# Substitutions in an antibody Fv against a CHC2-type zinc finger protein

The target was a zinc finger CHC2-type domain-containing protein from Pseudomonadota.

Target sequence: MMTNQRKAARYSNTQAARKQNLNADYIKQTLAPRDLYRHELPGAPLKKHGWNDGGLCPFHSDNKPGSFRVNLATGAYKCFACGAAGADVIAFAMALYGLQFVEALAKLADDWGLAW

Starting Fv, with the heavy (HC) and light (LC) chains each numbered sequentially: VH: EVQLLESGGGLVQPGGSLRLSCAASGFTLSTDDISWVRQAPGKGLEWVSSILARAGKTYYADSVKGRFTISRDNSKNTLYLQMNSLRAEDTAVYYCARLTVGSQRSPRRGAVWGQGTTVTVSS VL: QAVLTQPASLSASPGASASLTCTLRSGIDVEDYEIYWYQQKPGSPPQYLLRYFSDSDKQQGSGVPSRFSGSKDASANAGILLISGLQSEDEADYYCMIRLGTSYVFGGGTKLTVL

The predicted pose of the binder on its target:
């Protein structure tokens, strides 16, 4: 059915996909959402395990807190004022810095001194 | 090897204008928050303005709002501060700086200050 | 009222320790902020020393001696820069800084004299 050359190409593509997933999984396992959000959301009273008041939303200009939330268990975020949202800290970095996925992984690894 | 270099300072009369430049090398300006900080003679450090990596959002100290404009030219990796309606109290050394750092584990992401450029506003 | 208050001056002997305080305004809780510290010698730009949030979340600047350390005094609502084993080269101005919303705020600075 498949030649040895085609099997090797599929295996190589699978290995590349696994390395990308391992880098993202490694970052999410090593970089606690509390650490990232503490740096990126100064003064936010990040004391709960799950959803917290995130202080002033970093995605729109507003002097009134209360609309931005972050989840310290998952890294998810949501702004009820501007609609910014994401499921994890990588999505947050992508949105915050205007980065594509691999760029966001590289930035998080560099900023946080993570091996990858 | 990470460097910031300011230029464009000089003597200007009150009400005049001046444009400062900050050339970056060793890192990409668009991925970091970059600030202007000034220091009047014999005084402390005062934050003036920042341009954030987050879609280039800009923020200003109340003392300069409406008079100063921070901008970035990504193709030249250069930060600018356009200063209009200058006053005697704007006399200072102006520093370009990356003020904050990443985590404790990334020494390459350290804070960086330029050498400063002097602005004197005097009649 | 100033957001960050530092004593204007402090003197200490060579080999002793100096404890430089950075007090946050009432209503701004030091426990929620990263405290940045910078050193400035005459005629030079400031240099980054360290950042302190907690004992598990802190960072020493590259090449900064370990005798420089950060801490917090929650009862005084203050960040602390401790310099142990003072040397003559530690004579400088020291500034603290926080991010407050979208702004950066510096303290007024402390001139440390090593006598």
């Amino acid at each position: 059915m498949m030649t040895n050359q085609r099997k090797a190409a599929r295996y190589s593509n699978t290995q590349a996909a696994r390395k990308q997933n391992l880098n993202a999984d490694y970052i999410k396992q090593t970089l606690a959402p509390r650490d990232l959000y503490r740096h990126e959301l100064p003064g936010a009273p990040l004391k709960k395990h799950g959803w917290n008041d995130g202080g002033l939303c970093p995605f729109h200009s507003d002097n009134k807190p209360g609309s931005f939330r972050v989840n310290l268990a998952t890294g998810a975020y949501k702004c009820f004022a501007c609609g910014a949202a994401g499921a994890d800290v990588i999505a947050f970095a992508m949105a915050l810095y205007g980065l594509q996925f691999v760029e966001a992984l590289a930035k998080l690894a560099d900023d946080w001194g993570l091996a990858w | 090897e990470v460097q910031l270099l300011e230029s464009g300072g000089g003597l200007v009369q009150p009400g005049g204008s001046l444009r400062l430049s900050c050339a970056a090398s060793g890192f990409t300006l668009s991925t970091d928050d970059i600030s202007w900080v000034r220091q009047a003679p014999g005084k402390g450090l005062e934050w003036v303005s920042s341009i954030l990596a987050r879609a280039g959002k800009t923020y200003y100290a109340d003392s300069v709002k409406g008079r100063f404009t921070i901008s970035r030219d990504n193709s030249k990796n250069t930060l600018y501060l356009q200063m209009n309606s200058l006053r005697a109290e704007d006399t200072a050394v102006y520093y370009c700086a990356r003020l904050t750092v990443g985590s404790q584990r990334s020494p390459r992401r350290g804070a960086v200050w330029g050498q400063g450029t002097t602005v004197t506003v005097s009649s | 009222q100033a957001v960050l208050t530092q004593p204007a001056s402090l003197s200490a002997s060579p080999g002793a320790s100096a404890s430089l305080t950075c007090t946050l305004r009432s209503g701004i809780d030091v426990e929620d902020y990263e405290i940045y510290w910078y050193q400035q010698k005459p005629g030079s730009p400031p240099q980054y020393l360290l950042r302190y949030f907690s004992d598990s979340d802190k960072q020493q600047g590259s090449g900064v001696p370990s005798r420089f350390s950060g801490s917090k005094d929650a009862s005084a609502n203050a960040g602390i820069l401790l310099i142990s084993g003072l040397q003559s080269e530690d004579e400088a101005d020291y500034y603290c800084m926080i991010r407050l919303g979208t702004s950066y705020v510096f303290g007024g600075g402390t001139k440390l004299t090593v006598l």

All structures and binding effects described here were computed, not measured.

## 1. LC E34Y

Against the target, the LC E34Y mutant was predicted to perform far better than the starting design. In CDR-L1, LC Glu34 had hydrogen-bonded to target His39 and rested against it. The tyrosine gave up that bond but lay against both Arg38 and His39 on a target helix. An aromatic ring offers a broad face to arginine and histidine side chains, which probably explained the gain. This mutant became the reference.

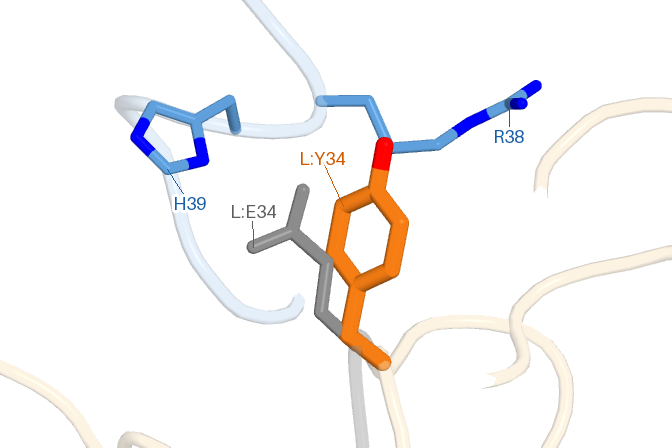
LC E34Y beside target Arg38 and His39, with the old side chain in gray, the new one in orange and the target residues in blue. Here and below, any dashes link polar atoms that lie close in one sampled model; the discussion ignores those that don't recur across predictions.

## 2. HC T31I and HC G102F

There was reason to expect that HC T31I with HC G102F made binding stronger. HC Ile31 in CDR-H1 simply kept the threonine's backbone hydrogen bond to target Lys107. In CDR-H3, HC Gly102 had only grazed target His39 and Asp111, whereas the phenylalanine nestled against both and reached target Trp112. HC Arg54 also gained a salt bridge to target Glu40.

Filling the space beside the glycine looked like the larger contribution, although neither substitution was tested alone. Both were carried into the new reference.

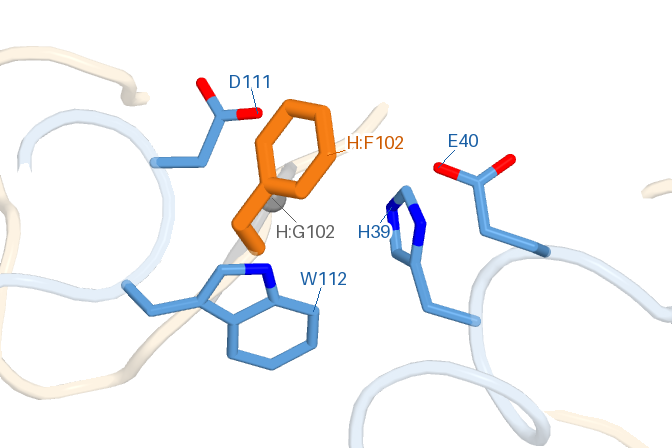
HC G102F among target His39, Glu40, Asp111 and Trp112.

## 3. HC T100N

The takeaway for HC T100N was that predicted binding held steady. This CDR-H3 asparagine sat more snugly against target His39 than the threonine had, but HC Arg54 lost its salt bridge and hydrogen bond to target Glu40. The gain and loss may have cancelled, and the reference kept HC Thr100.

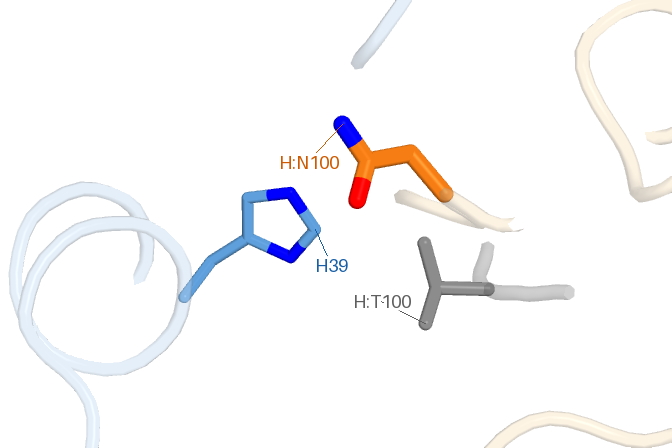
HC T100N next to target His39.

## 4. HC T100Q and HC F102I

For HC T100Q with HC F102I, computed affinity showed no real departure from the reference. The glutamine made closer contact with target His39, and the isoleucine met the same target residues as the phenylalanine: His39, Asp111 and Trp112. Target Glu40 switched its salt bridge from HC Arg54 to LC Arg99. At least in this pairing, HC position 102 did not seem to require an aromatic ring. Neither substitution was kept.

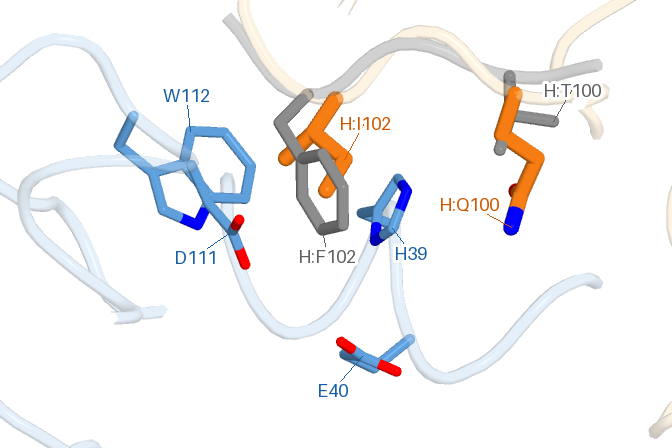
HC F102I and HC T100Q with target His39, Glu40, Asp111 and Trp112.

## 5. LC T102R

LC T102R was expected to strengthen the complex. LC Thr102 in CDR-L3 had made no lasting contact, while the longer, positively charged arginine formed a salt bridge with target Glu40 and a hydrogen bond to its backbone.

HC Arg54 let go of target Glu40 and Leu96, HC Leu52 settled against target Leu96 and Tyr97, and HC Asp32 paired with target Lys107. The benefit plausibly came from giving an idle position an acidic partner, perhaps helped by these rearrangements. This mutant became the reference.

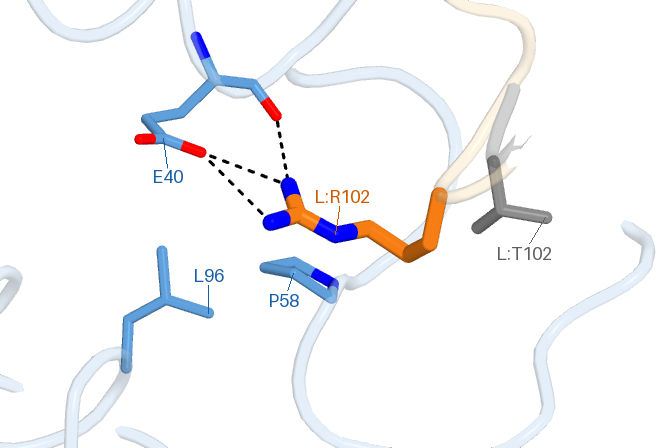
LC T102R with target Glu40, Pro58 and Leu96.

## 6. HC R109A

With HC R109A, the Fv was modelled to bind much as the reference did. HC Arg109 in CDR-H3 had formed salt bridges with target Asp110 and Asp111, and the alanine made no persistent contact. The arginine had also sat near the positive charge of target Lys107, so repulsion may have offset much of the attraction. The reference was unchanged.

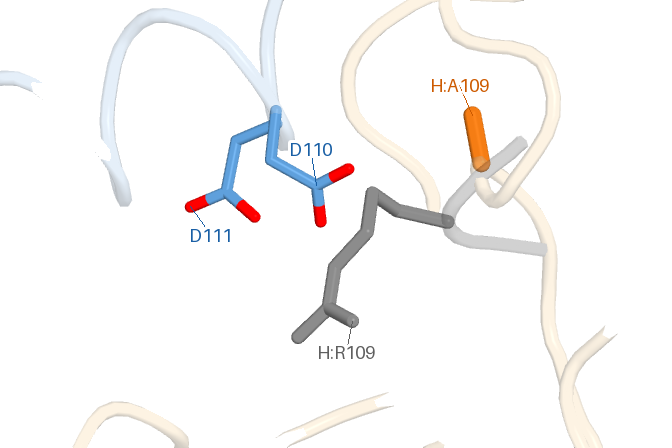
HC R109A near target Asp110 and Asp111.

## 7. HC A55K and LC Y33P

The mutant combining HC A55K and LC Y33P was predicted to perform far worse than the reference. HC Lys55 in CDR-H2 preserved the alanine's contacts with target Tyr97 and added others with target Ala95 and Gly98. In CDR-L1, however, the proline lost the tyrosine's hold on the target loop at Pro42 and Gly43, and neighboring LC Asp32 lost its backbone hydrogen bond to that glycine.

Proline both removes the aromatic surface and constrains the backbone, making it the likelier cause, though the two effects were not separated. Both substitutions were dropped.

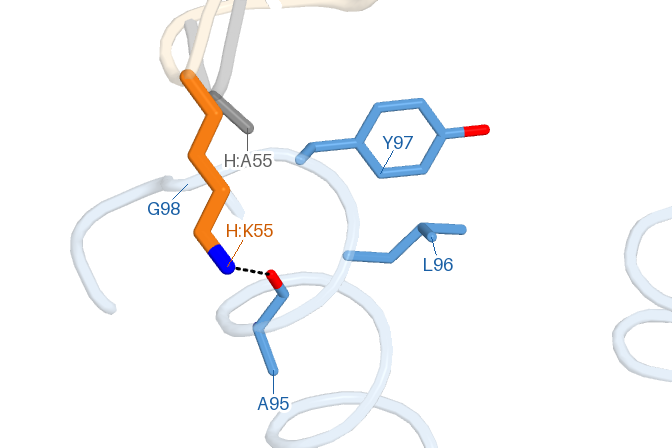
HC A55K alongside target Ala95, Leu96, Tyr97 and Gly98.

## 8. HC K57F

There was reason to expect that HC K57F made binding neither stronger nor weaker. The CDR-H2 lysine had only brushed target Pro58 and Phe59, and the phenylalanine was just as loosely associated with target Leu96. With so little surface to bury, the ring apparently had nothing to add, and it was not kept.

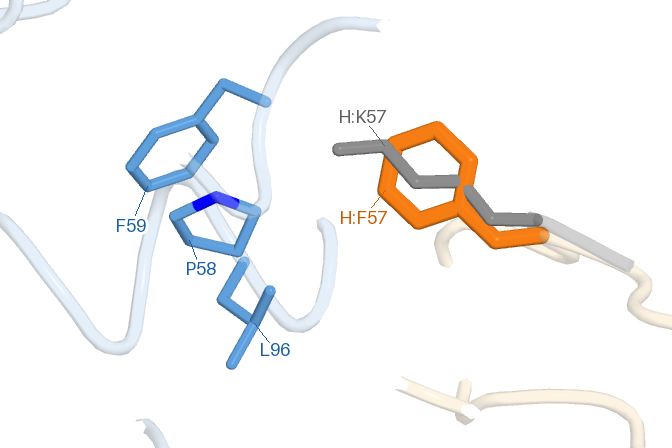
HC K57F with target Pro58, Phe59 and Leu96.

## 9. HC R109D and LC R99V

The takeaway for HC R109D with LC R99V was that predicted binding deteriorated sharply. LC Arg99 in CDR-L3 had hydrogen-bonded to the backbone of target His39, paired with Glu40 and leaned on Pro42. The valine retained only the proline contact. HC Asp109 lost the arginine's salt bridges, the pose shifted, and CDR-H2 gave up contacts with target Leu96 and Tyr97.

Because alanine had been tolerated at HC position 109, losing LC Arg99 was a reasonable suspect. Still, an aspartate near target Asp110 and Asp111 could have brought repulsion that alanine did not. Neither substitution was carried forward.

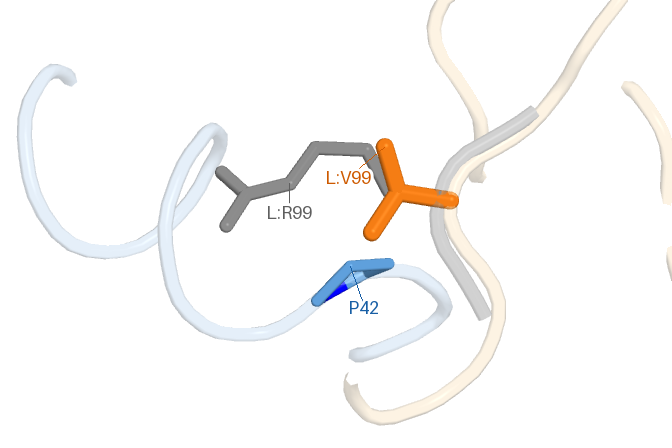
LC R99V beside target Pro42, with the old binder laid onto the new pose.

## 10. LC F53Y

For LC F53Y, computed affinity stayed level with the reference. Either ring at this CDR-L2 position lay against target Arg38, and the added hydroxyl found no partner on the target. The reference kept the phenylalanine.

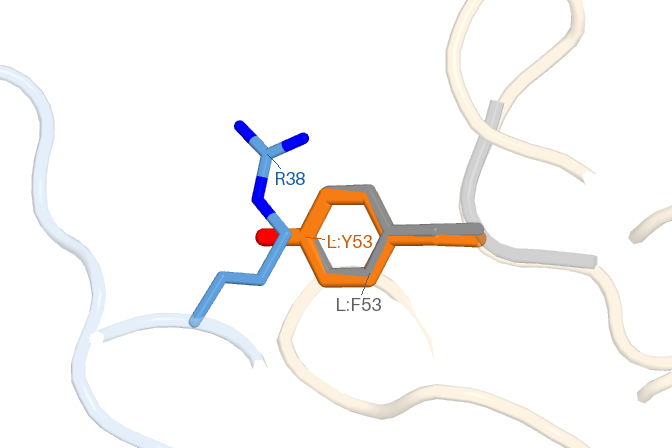
LC F53Y next to target Arg38.

## 11. LC Y36S

LC Y36S was expected to leave the strength of the complex unchanged. LC Tyr36 in CDR-L1 had scarcely reached target His39, and the serine had no stable contact, while LC Tyr34 closed in on that histidine. The ring at LC position 36 seemed to contribute little directly, but the reference retained it.

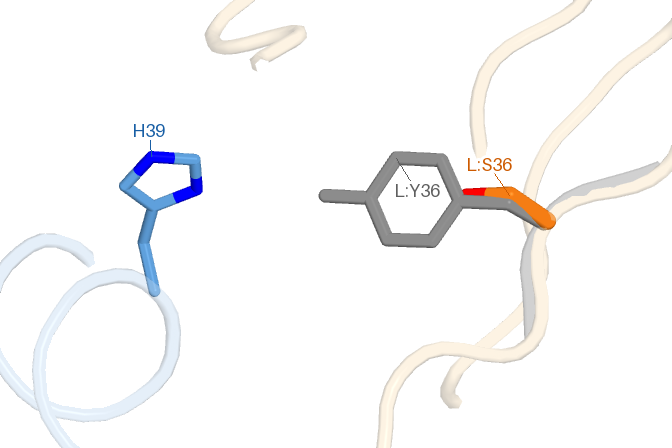
LC Y36S near target His39.

## 12. HC R105G

With HC R105G, the Fv was modelled to bind no differently. The CDR-H3 arginine had made only glancing contact with target Thr30, Trp112 and Leu114, and the glycine skimmed target residues 110 to 113. Its neighbors HC Gln104 and HC Ser106 gained backbone hydrogen bonds to target Gly113 and Asp110, respectively. The cost of ordering a more flexible loop may have absorbed that gain, and the substitution was not kept.

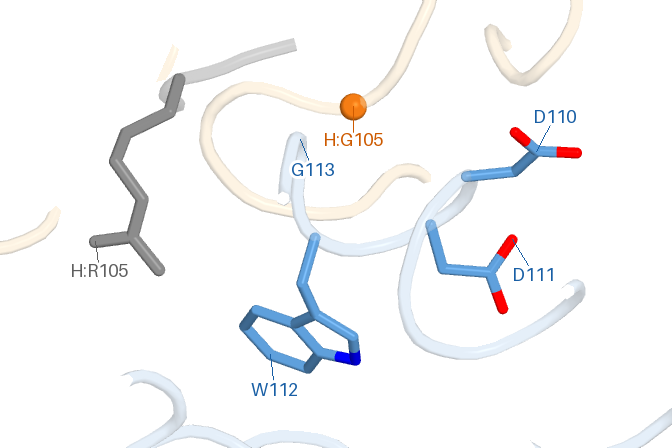
HC R105G with target Asp110, Asp111, Trp112 and Gly113, with the old binder laid onto the new pose.

## 13. HC R54K and LC F53Y

The mutant carrying HC R54K and LC F53Y was predicted to perform on par with the reference. In CDR-H2, the lysine reproduced the arginine's backbone hydrogen bond with target Tyr97, its contact with Leu99 and its salt bridge with Glu103. LC Tyr53 again rested on target Arg38. Both conservative substitutions appeared to do the job of the original residues, and the reference stood.

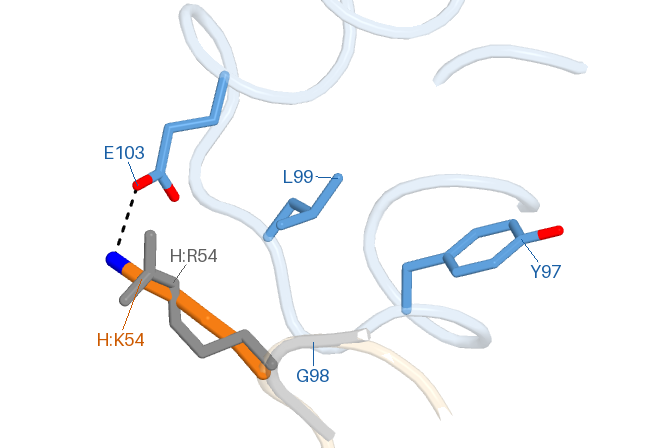
HC R54K with target Tyr97, Gly98, Leu99 and Glu103.

## 14. HC R109H

There was reason to expect that HC R109H neither tightened nor loosened binding. Like alanine, histidine gave up the salt bridges to target Asp110 and Asp111, while HC Ile31 gained contact with target Leu99. This supported the idea that those bridges brought little net benefit. The histidine was not adopted.

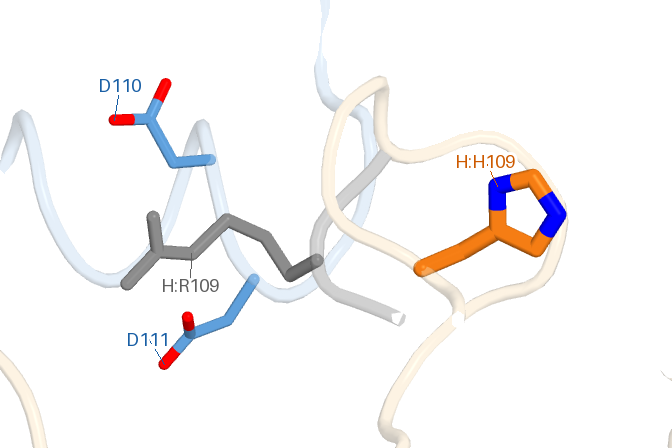
HC R109H near target Asp110 and Asp111.

## 15. LC G101L

The takeaway for LC G101L was that modelled binding stayed about where it was. The CDR-L3 glycine had lightly touched target Pro42, and the leucine reached over to target Pro58. The contacts did not explain why this added nonpolar contact brought no gain. The reference kept the glycine.

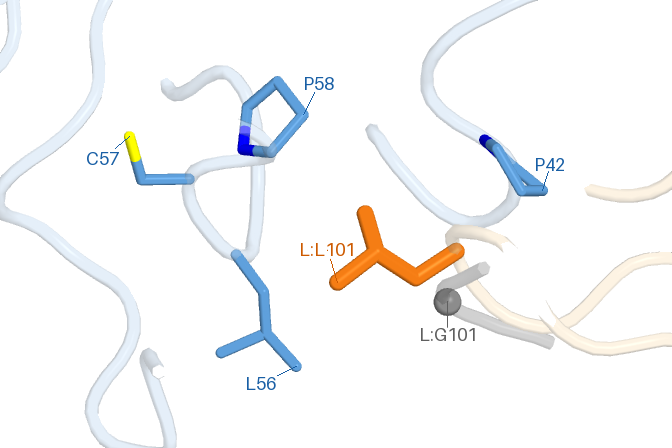
LC G101L with target Pro42, Leu56, Cys57 and Pro58.

## 16. HC A55I and HC F102K

For HC A55I with HC F102K, computed affinity was about that of the reference. HC Ile55 kept the alanine's contacts with target Tyr97 and also met Gly98. HC Lys102 still lay against target His39, Asp111 and Trp112, adding salt bridges to Glu40 and Asp111 and a hydrogen bond to Tyr97. It also came close to target Lys107, which lost its salt bridge with HC Asp32.

Neither substitution was kept. The apparent room for a larger residue at HC position 55 pointed further toward the proline as the problem in mutant 7.

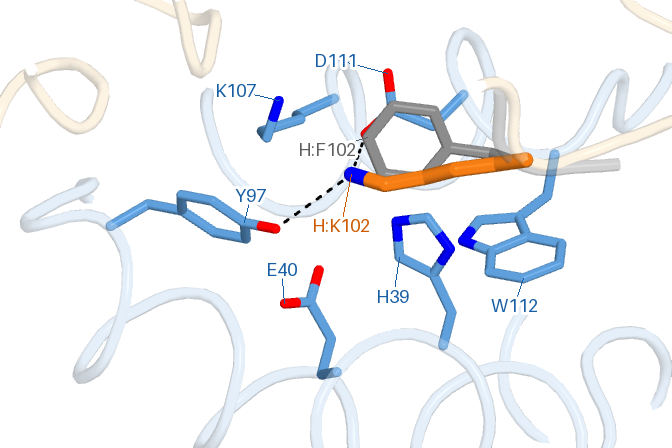
HC F102K among target His39, Glu40, Tyr97, Lys107, Asp111 and Trp112.

## 17. HC F102K

HC F102K alone was expected to leave the complex about as stable as the reference. The lysine again covered the phenylalanine's site and paired with target Glu40 and Asp111. Stripping water from its charge and placing it near target Lys107 may have cancelled those attractions. Taken with the isoleucine mutant, this suggested that occupying the site mattered more than the exact chemistry. HC Phe102 stayed.

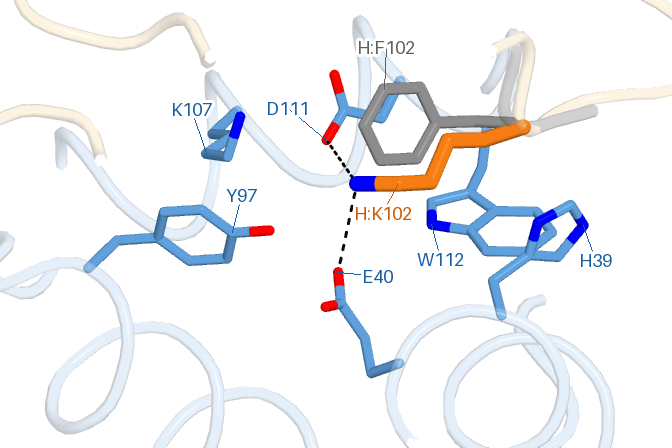
HC F102K as a single substitution, with target His39, Glu40, Tyr97, Lys107, Asp111 and Trp112.

## The best design and what the predictions favored

The best design overall was mutant 5, which carried HC T31I, HC G102F, LC E34Y and LC T102R. It was predicted to bind far better than the start, and its interface was modelled with confidence.

Final sequence: VH: EVQLLESGGGLVQPGGSLRLSCAASGFTLSIDDISWVRQAPGKGLEWVSSILARAGKTYYADSVKGRFTISRDNSKNTLYLQMNSLRAEDTAVYYCARLTVFSQRSPRRGAVWGQGTTVTVSS VL: QAVLTQPASLSASPGASASLTCTLRSGIDVEDYYIYWYQQKPGSPPQYLLRYFSDSDKQQGSGVPSRFSGSKDASANAGILLISGLQSEDEADYYCMIRLGRSYVFGGGTKLTVL

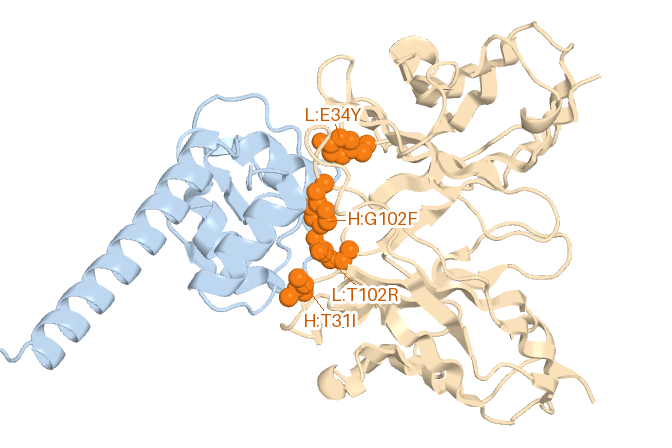
The whole final complex, with the target in pale blue, the binder in pale orange and the side chains that differ from the start as orange spheres.

The predictions chiefly favored a close fit to the target stretch from Arg38 to Gly43. Tyrosine at LC position 34, against target Arg38, gave the clearest gain, and LC Tyr33 covered target Pro42 and Gly43. Arginines at LC positions 99 and 102 suited target Glu40 and the adjacent backbone. HC position 102 appeared to need a sizeable side chain against target His39, Asp111 and Trp112, with phenylalanine, lysine and, in a double mutant, isoleucine all serving. CDR-H2 held target Tyr97 through backbone hydrogen bonds and nonpolar contact, while either arginine or lysine at HC position 54 met target Glu103.

The predictions argued against the pairs that put proline at LC position 33 or combined valine at LC position 99 with aspartate at HC position 109. Both stripped contacts from that same target stretch, although no single substitution was isolated as the cause. Substitutions at HC positions 57, 100 and 105 and LC positions 36 and 101 made little difference, and neither did removing the HC Arg109 salt bridges with alanine or histidine. The favored binder kept aromatic rings on target Arg38 and Pro42, positive charge at target Glu40, and bulk between target His39 and Trp112.